Student: The target is cyclic pyranopterin monophosphate synthase from Actinomycetes.

Target sequence: MTFTHLDAAGHARMVDVTLKQPTVRTATARGFVRCAPEVIAALRDGTAPKGDVLAVARIAGIQAAKSTPTLLPLAHVIGVHRASVDLAITDDGVEIEATVGTADRTGVEMEALTSVSVAALAIVDMVKGLDKGTFIENVRIVSKTGGKSGDWVRPGEPGVAAAGAPADGARA

Starting minibinder: MTYDDLTPEERAILEYLQENWPNYDALQIEKIATAIIKGVLRRQGIPPTTKAVRKYLSEFLDLLFGIN

A model of the two together, with the target as the first chain:
């Protein structure tokens, strides 16, 4: 239902929208789930009660990148060609990084943000029995590449190159 | 682990998931993937420690989502 506007002769006006050319675009977002020390210990040793928290969060984040149009009213339907979610356990919580890539007529910043957000929610959901105080913070775009506006990198963000060299997959 | 470490049945499941993963929730996919990679670890004689399972699961998910 994006739209089809018919003129007085009944001709579709989708031509104006379809004149935009798809381009290669990427976006990287980051977020953090702040966890108490006992939650961090459970994540590190694999004793969280509902399964492998990091694996579930990774899967949920990738799924969310492709589901963004169903979640956000202004998001366009796009072909997400690449989505990766990387998670790193720290002493204070879990760092999340999502990189989304497409060849389409609009950027994928919202897909990257949605990916991080849903991965974070999966973590909270799976560890809430250990500590209901677990919370999500600092969800933000850290870089983008491609499109008319070109590349952008969040000032002061560690480990992000200006040319948008996203992680290709799992951080190992 | 790689695609070649999977049995024909496991490959069929992977290929089905590659086409259908949007229809399954993340916990369902994790459980299916974990069952497969534990079978791979068993056939290779590797104990299914938390570290080994996480490593193989990460590699399986790379195959599933096309991240090489």
């Amino acid at each position: 239902m994006t739209f089809t506007h018919l003129d007085a002769a009944g001709h579709a006006r989708m031509v104006d929208v379809t004149l935009k050319q798809p381009t290669v675009r990427t976006a990287t977002a980051r977020g953090f789930v702040r966890c108490a020390p006992e939650v961090i210990a459970a994540l590190r040793d694999g004793t969280a009660p509902k399964g492998d928290v990091l694996a579930v969060a990774r899967i949920a984040g990738i799924q969310a990148a492709k589901s963004t149009p169903t979640l956000l009213p202004l998001a366009h339907v796009i072909g997400v060609h690449r989505a990766s979610v990387d998670l790193a356990i720290t002493d204070d919580g879990v760092e999340i990084e999502a990189t989304v890539g497409t060849a389409d007529r609009t950027g994928v910043e919202m897909e990257a943000l949605t990916s991080v957000s849903v991965a974070a929610l999966a973590i909270v959901d799976m560890v809430k029995g250990l500590d209901k105080g677990t919370f999500i913070e600092n969800v933000r775009i850290v870089s983008k590449t491609g499109g008319k506006s070109g590349d952008w990198v969040r000032p002061g963000e560690p480990g992000v190159a200006a040319a948008g060299a996203p992680a290709d997959g799992a951080r190992a | 682990m790689t695609y070649d470490d999977l049995t024909p049945e496991e490959r069929a499941i992977l290929e089905y998931l590659q086409e259908n993963w949007p229809n399954y929730d993340a916990l369902q996919i994790e459980k299916i993937a974990t069952a497969i990679i534990k079978g791979v670890l068993r056939r290779q004689g590797i104990p299914p420690t938390t570290k080994a399972v996480r490593k193989y699961l990460s590699e399986f998910l790379d195959l599933l989502f096309g991240i090489n």

Tutor: All the structures and shifts in binding discussed here come from prediction, not measurement.

Student: What happens when the binder takes D25->Q and S58->Y together?

Tutor: It ranks worse than the start, which remains the working design. Binder S58 hydrogen-bonds to target R58 through both backbone and side chain. Tyrosine keeps the backbone bond but only rests its side chain against the arginine, while Q25 gives up a faint contact with target Q63. Losing the serine's bond may matter, though either mutation could be responsible.

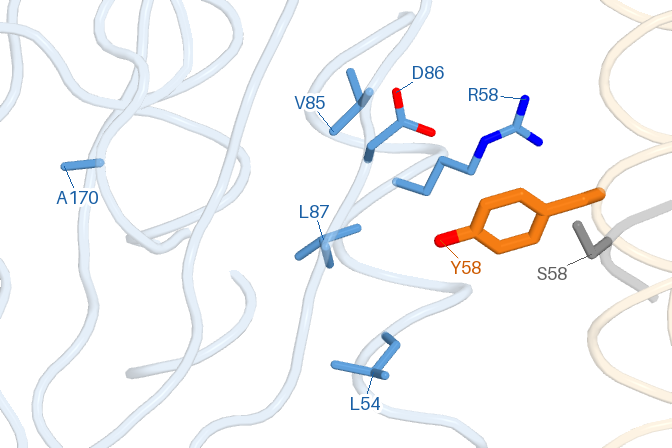
Binder S58->Y near target L54 and R58, with the old side chain gray, the new one orange and target residues blue. Only one of the repeated predictions is pictured each time, with dashes for its possible hydrogen bonds; a bond that most other predictions lack is treated as absent in the text.

Student: How about A26->T with D62->R?

Tutor: Predicted affinity falls. Threonine keeps alanine's contacts with target V56, I59 and A60 and adds a hydrogen bond to target Q63, but binder Y24 loses its own bond to that glutamine. In the binder's third helix, D62->R removes a salt bridge to target R58. That charge reversal is a plausible cost, although the trial doesn't isolate it.

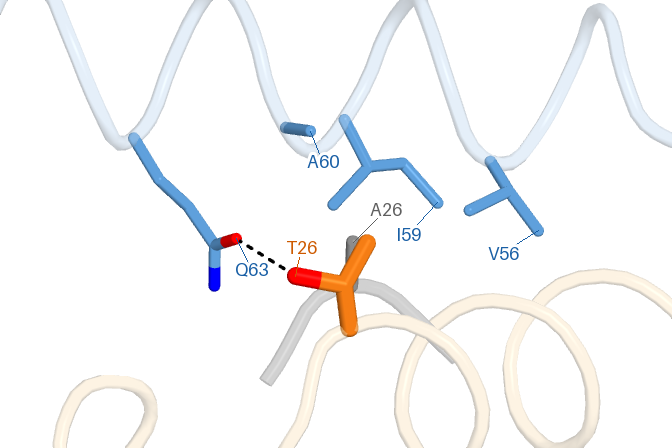
Binder A26->T beside target V56, I59, A60 and Q63.

Student: And D25->S alone?

Tutor: Computed binding is essentially unchanged, so the mutation isn't kept. Aspartate and serine both just graze target Q63 from a binder loop, which suggests that neither contributes much there.

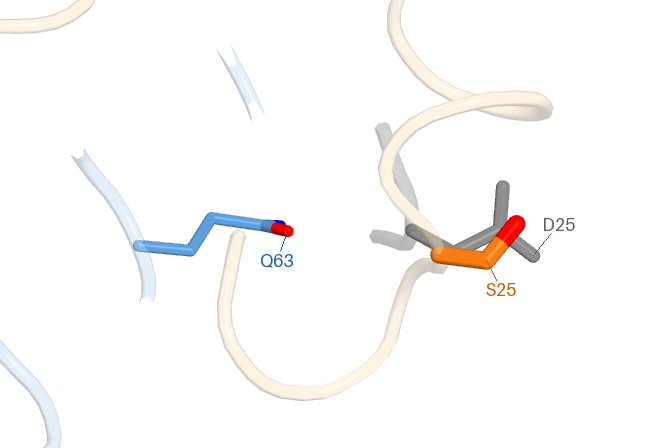
Binder D25->S next to target Q63.

Student: What do W21->K and I67->E do?

Tutor: The modelled interaction gets weaker. W21, in the binder's first helix, lies against target Q63 and K66. Lysine retains the backbone hydrogen bond to Q63 but loses that packing and brings a positive charge near K66. Meanwhile, glutamate at binder loop position 67 only skims the strand where isoleucine meets target A83. Both mutations trade packing for charge, and either could hurt.

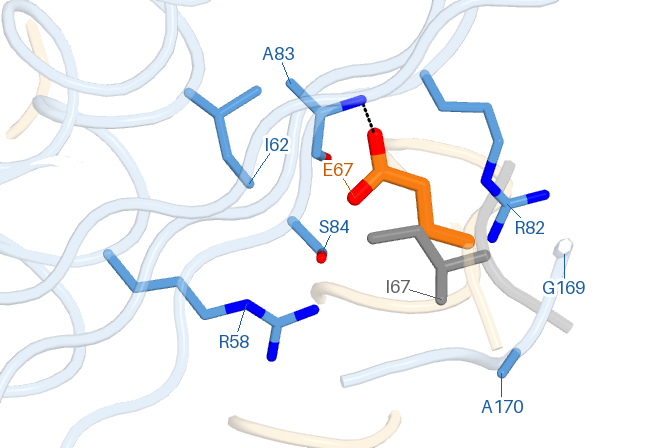
Binder I67->E near target I62, R82, A83 and S84.

Student: What comes of pairing I29->S with F65->Y?

Tutor: That variant ranks far worse. In the working design, binder I29 and F65 both press on target I59, and F65 also reaches target I62. The variant can't be placed reliably, so its contacts are unknown. My inference is that this hydrophobic patch is poorly served by a small polar serine, an added hydroxyl on the ring, or both.

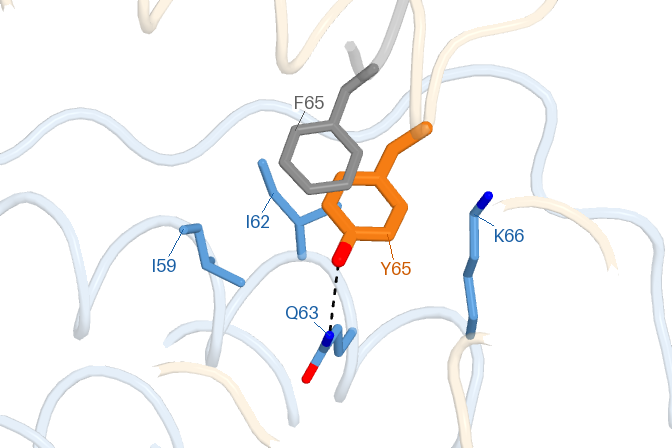
Binder F65->Y with target I59, I62, Q63 and K66.

Student: How does the binder fare with Y24->R and L61->F?

Tutor: Computed binding goes down sharply. Arginine preserves the loop's backbone hydrogen bond to target Q63. Phenylalanine, in the third helix, keeps leucine's contacts with target R58 and I59 and adds A55. However, binder L57 loses contact with target A55, and binder A26 with target V56. The ring may wedge the surfaces apart, though the loss of binder Y24's side chain could also count.

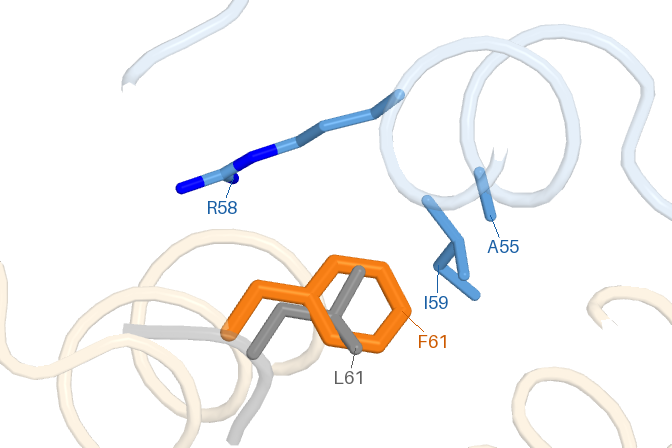
Binder L61->F beside target A55, R58 and I59.

Student: What about S58->D plus F65->V?

Tutor: Predicted affinity falls a long way. Aspartate might seem a natural partner for target R58, yet it hardly engages it, and serine's hydrogen bonds disappear. Valine still meets target I62 but no longer reaches target I59. The binder's third helix thus loses both polar and hydrophobic contacts, and their costs can't be separated.

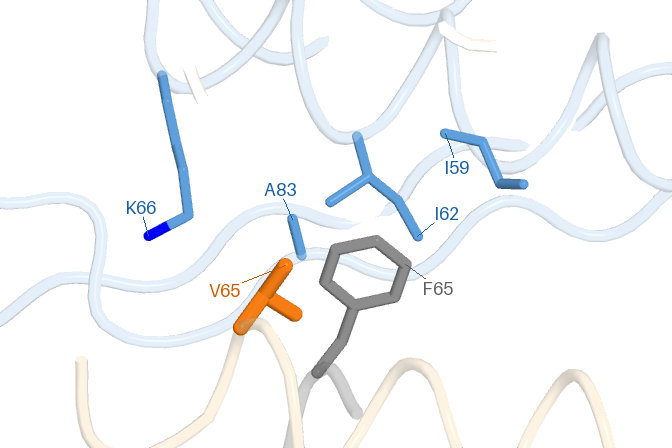
Binder F65->V near target I59, I62, K66 and A83.

Student: Suppose the mutations are E30->I and T50->S.

Tutor: The design ranks worse. In the binder's second helix, isoleucine keeps glutamate's contacts with target V56 and I59 and adds A55, while binder A26 comes away from target A60. Serine at binder position 50 loses threonine's glancing contact with target D45 and G46. These small changes don't clearly explain the result.

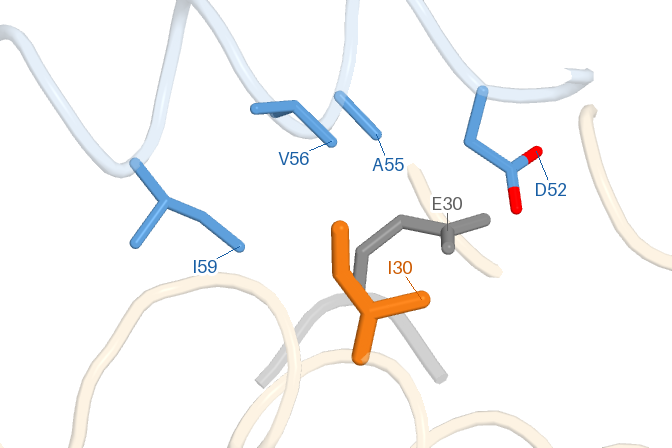
Binder E30->I among target D52, A55, V56 and I59.

Student: Where do L61->Y and I67->N leave things?

Tutor: The modelled interaction gets much weaker, and no dependable bound arrangement emerges. Binder L61 normally sits against target R58 and I59, and binder I67 against target A83. Tyrosine may be too bulky for the first site, or asparagine too polar for the second.

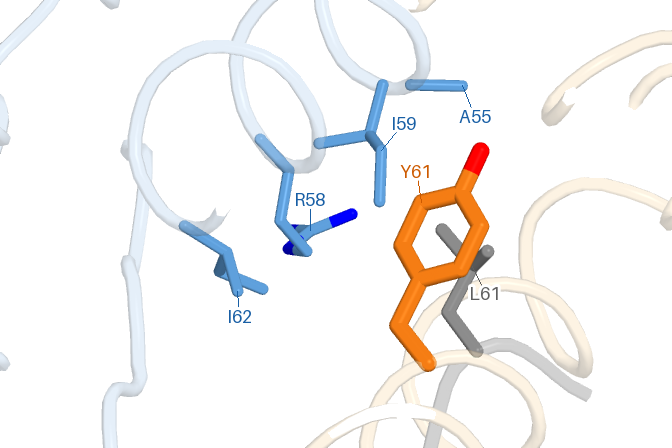
Binder L61->Y with target A55, R58, I59 and I62.

Student: And L61->R by itself?

Tutor: It ranks far worse, and here a single mutation is responsible. The binder's placement is too uncertain to read new contacts from. Still, arginine would put a long, positive side chain beside target R58 and the hydrophobic I59, so charge repulsion and poor packing are reasonable explanations.

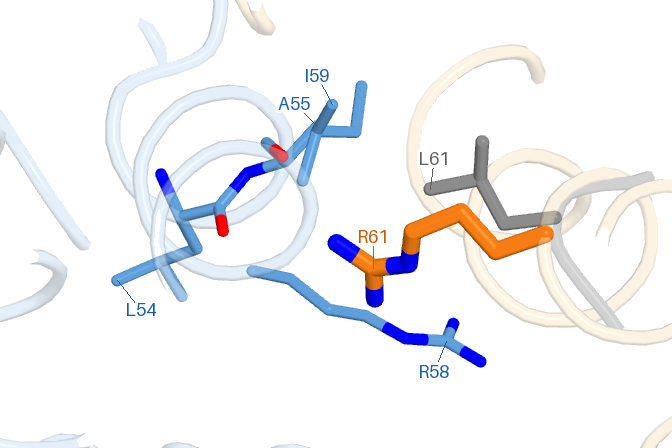
Binder L61->R, superimposed on the working design's pose, near target L54, A55, R58 and I59.

Student: What does E30->I do without T50->S?

Tutor: Computed binding goes down again, so this mutation is unfavorable on its own. Isoleucine once more adds target A55 to its contacts with V56 and I59, but the binder shifts: its R54 meets target G46 and its A26 leaves target A60. Perhaps the branched side chain disturbs how the helix sits. An extra hydrophobic contact needn't improve the whole interface.

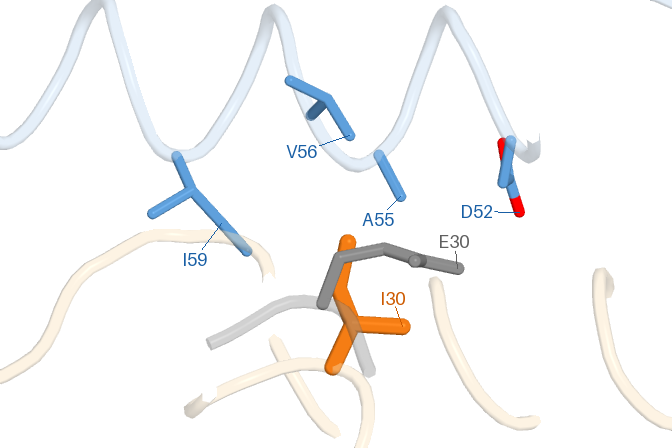
Binder E30->I as a single mutation, with target D52, A55, V56 and I59.

Student: How do A26->W and I29->L turn out?

Tutor: Predicted affinity falls steeply, with no trustworthy model of the complex. Binder A26 nestles against target V56, I59 and A60, where tryptophan probably lacks room. Leucine could also alter how binder position 29 fits against target I59. The starting sequence is still the working design.

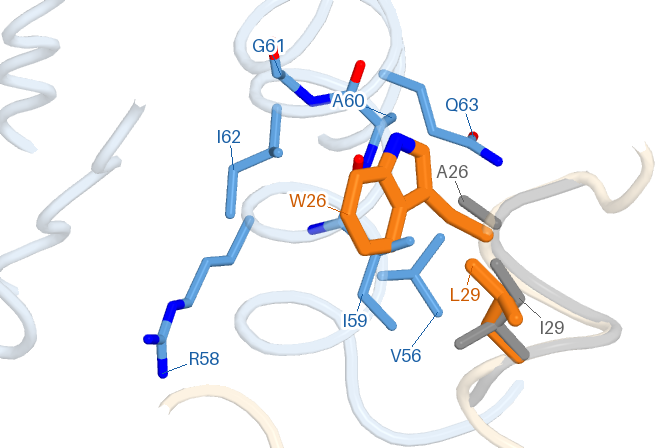
Binder A26->W and I29->L, overlaid on the working design's pose, near target V56, I59, A60 and Q63.

Student: What about A33->G together with I67->L?

Tutor: This pair ranks better, and both mutations enter the working design. Where isoleucine meets only target A83, leucine lies along target R82, A83 and S84. Binder position 33, in the second helix, has no consistent target contact before or after. Elsewhere, binder R54 loses its salt bridge to target D52, and binder E30 comes up against that like-charged aspartate. Leucine's broader fit on the strand may outweigh those apparent costs, but the glycine could contribute indirectly.

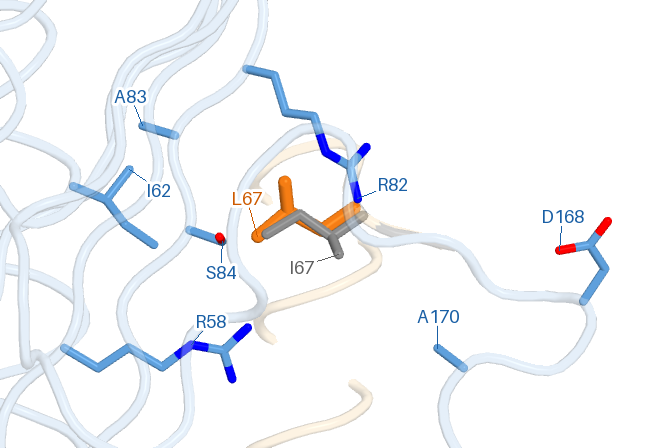
Binder I67->L beside target I62, R82, A83 and S84.

Student: From there, what does L67->N do?

Tutor: The modelled interaction gets weaker, so leucine stays. Asparagine merely brushes target H81 and R82, giving up the packing along target R82, A83 and S84. Binder F65 gains a contact with target K66, evidently without making up the difference. The strand appears to favor a nonpolar partner, which also fits the earlier pairs containing glutamate or asparagine here.

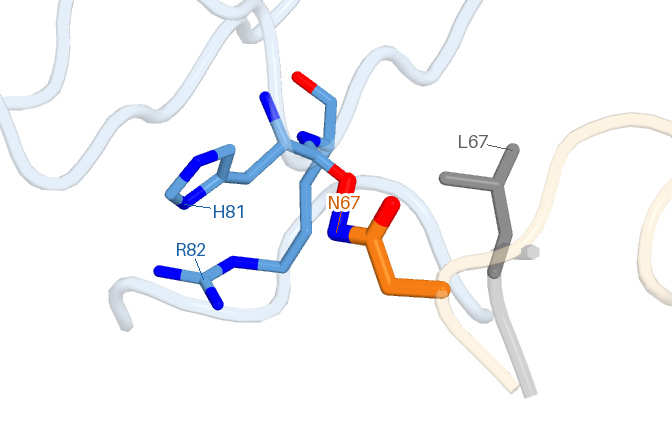
Binder L67->N near target H81 and R82, with the earlier binder superimposed on the new pose.

Student: What happens with D25->S and I37->A?

Tutor: Computed binding goes up, and both are carried forward. Serine, like aspartate, scarcely reaches target Q63, and neither residue at binder position 37 holds a lasting target contact, so the contacts don't explain the gain. D25->S made little difference alone, which hints at an indirect effect of I37->A in the second helix, but that earlier trial used a different working design.

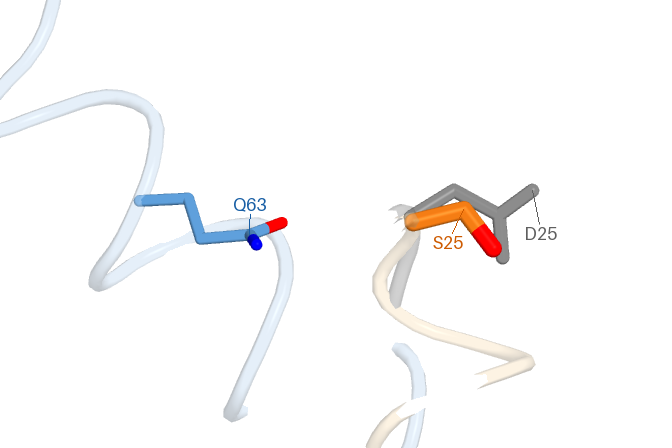
Binder D25->S, from the pair with I37->A, beside target Q63.

Student: And L61->I?

Tutor: Predicted affinity rises, and isoleucine joins the working design. It keeps leucine's contacts with target R58 and I59 and adds A55. Phenylalanine also reaches A55, in a pair that ranks far worse, so that contact is no guarantee. Isoleucine probably suits the site because it changes shape without adding bulk, leaving the neighboring contacts intact.

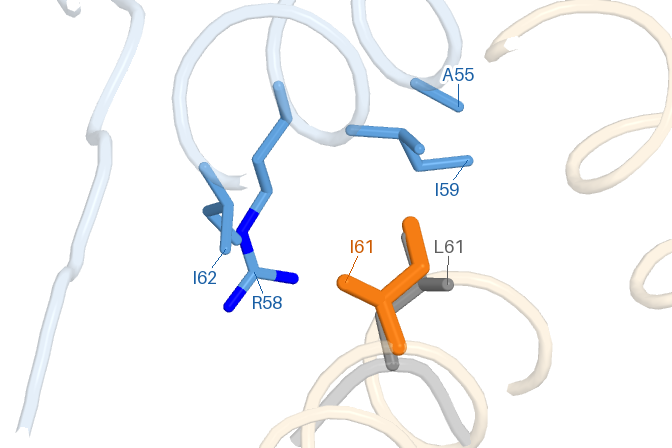
Binder L61->I among target A55, R58, I59 and I62.

Student: What is the result of A26->L with R54->A?

Tutor: Computed binding goes down heavily, and neither mutation is kept. How this variant would sit on the target is unresolved. Alanine can't make the side-chain hydrogen bonds that binder R54 offers the backbone of target L43 and R44, and leucine may crowd the site around target V56, I59 and A60. Crowding would fit the tryptophan result too, but binder position 26 never changes alone.

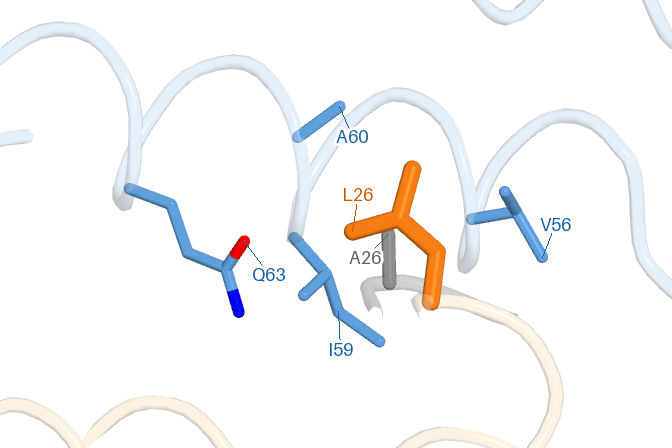
Binder A26->L with target V56, I59, A60 and Q63.

Student: Which design is best overall?

Tutor: The one carrying D25->S, A33->G, I37->A, L61->I and I67->L. It ranks far better than the start, and its interface is predicted with confidence.

Its sequence: MTYDDLTPEERAILEYLQENWPNYSALQIEKIGTAIAKGVLRRQGIPPTTKAVRKYLSEFIDLLFGLN

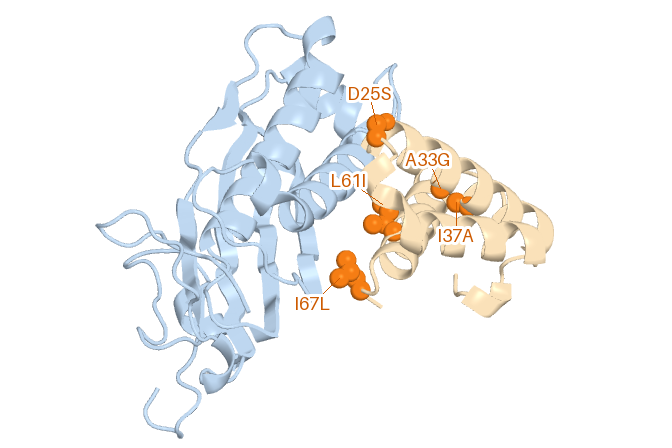
The whole final complex, with the target pale blue, the binder pale orange and side chains that differ from the start as orange spheres.

Student: So what does this target want from a binder?

Tutor: The predictions favor closely fitted hydrophobic side chains over the target helix bearing A55, V56, I59, A60 and I62. The binder supplies a small A26, aliphatic I29, L57 and I61, and aromatic F65. Position 61 has the clearest evidence, with isoleucine ahead of leucine and arginine far behind. To the sides, binder L67 covers the target strand from R82 to S84, and binder W21 lies against target Q63 and K66.

Polar contacts surround that core in the favored design. Binder S58 and D62 engage target R58 through hydrogen bonds and a salt bridge, the backbones of binder W21 and Y24 bond to target Q63, and binder R54 and K31 bond to the target backbone, the former at L43 and R44 and the latter at K50. Small residues at binder positions 33 and 37 accompany gains, for reasons that remain unclear.

Single mutations argue against arginine at binder position 61, asparagine at 67 and isoleucine in place of E30. Less directly, the paired trials warn against bulky residues at binder positions 26 and 61, positive charges facing target R58 or K66, replacing binder S58 or R54, and making binder I29 or F65 smaller or more polar.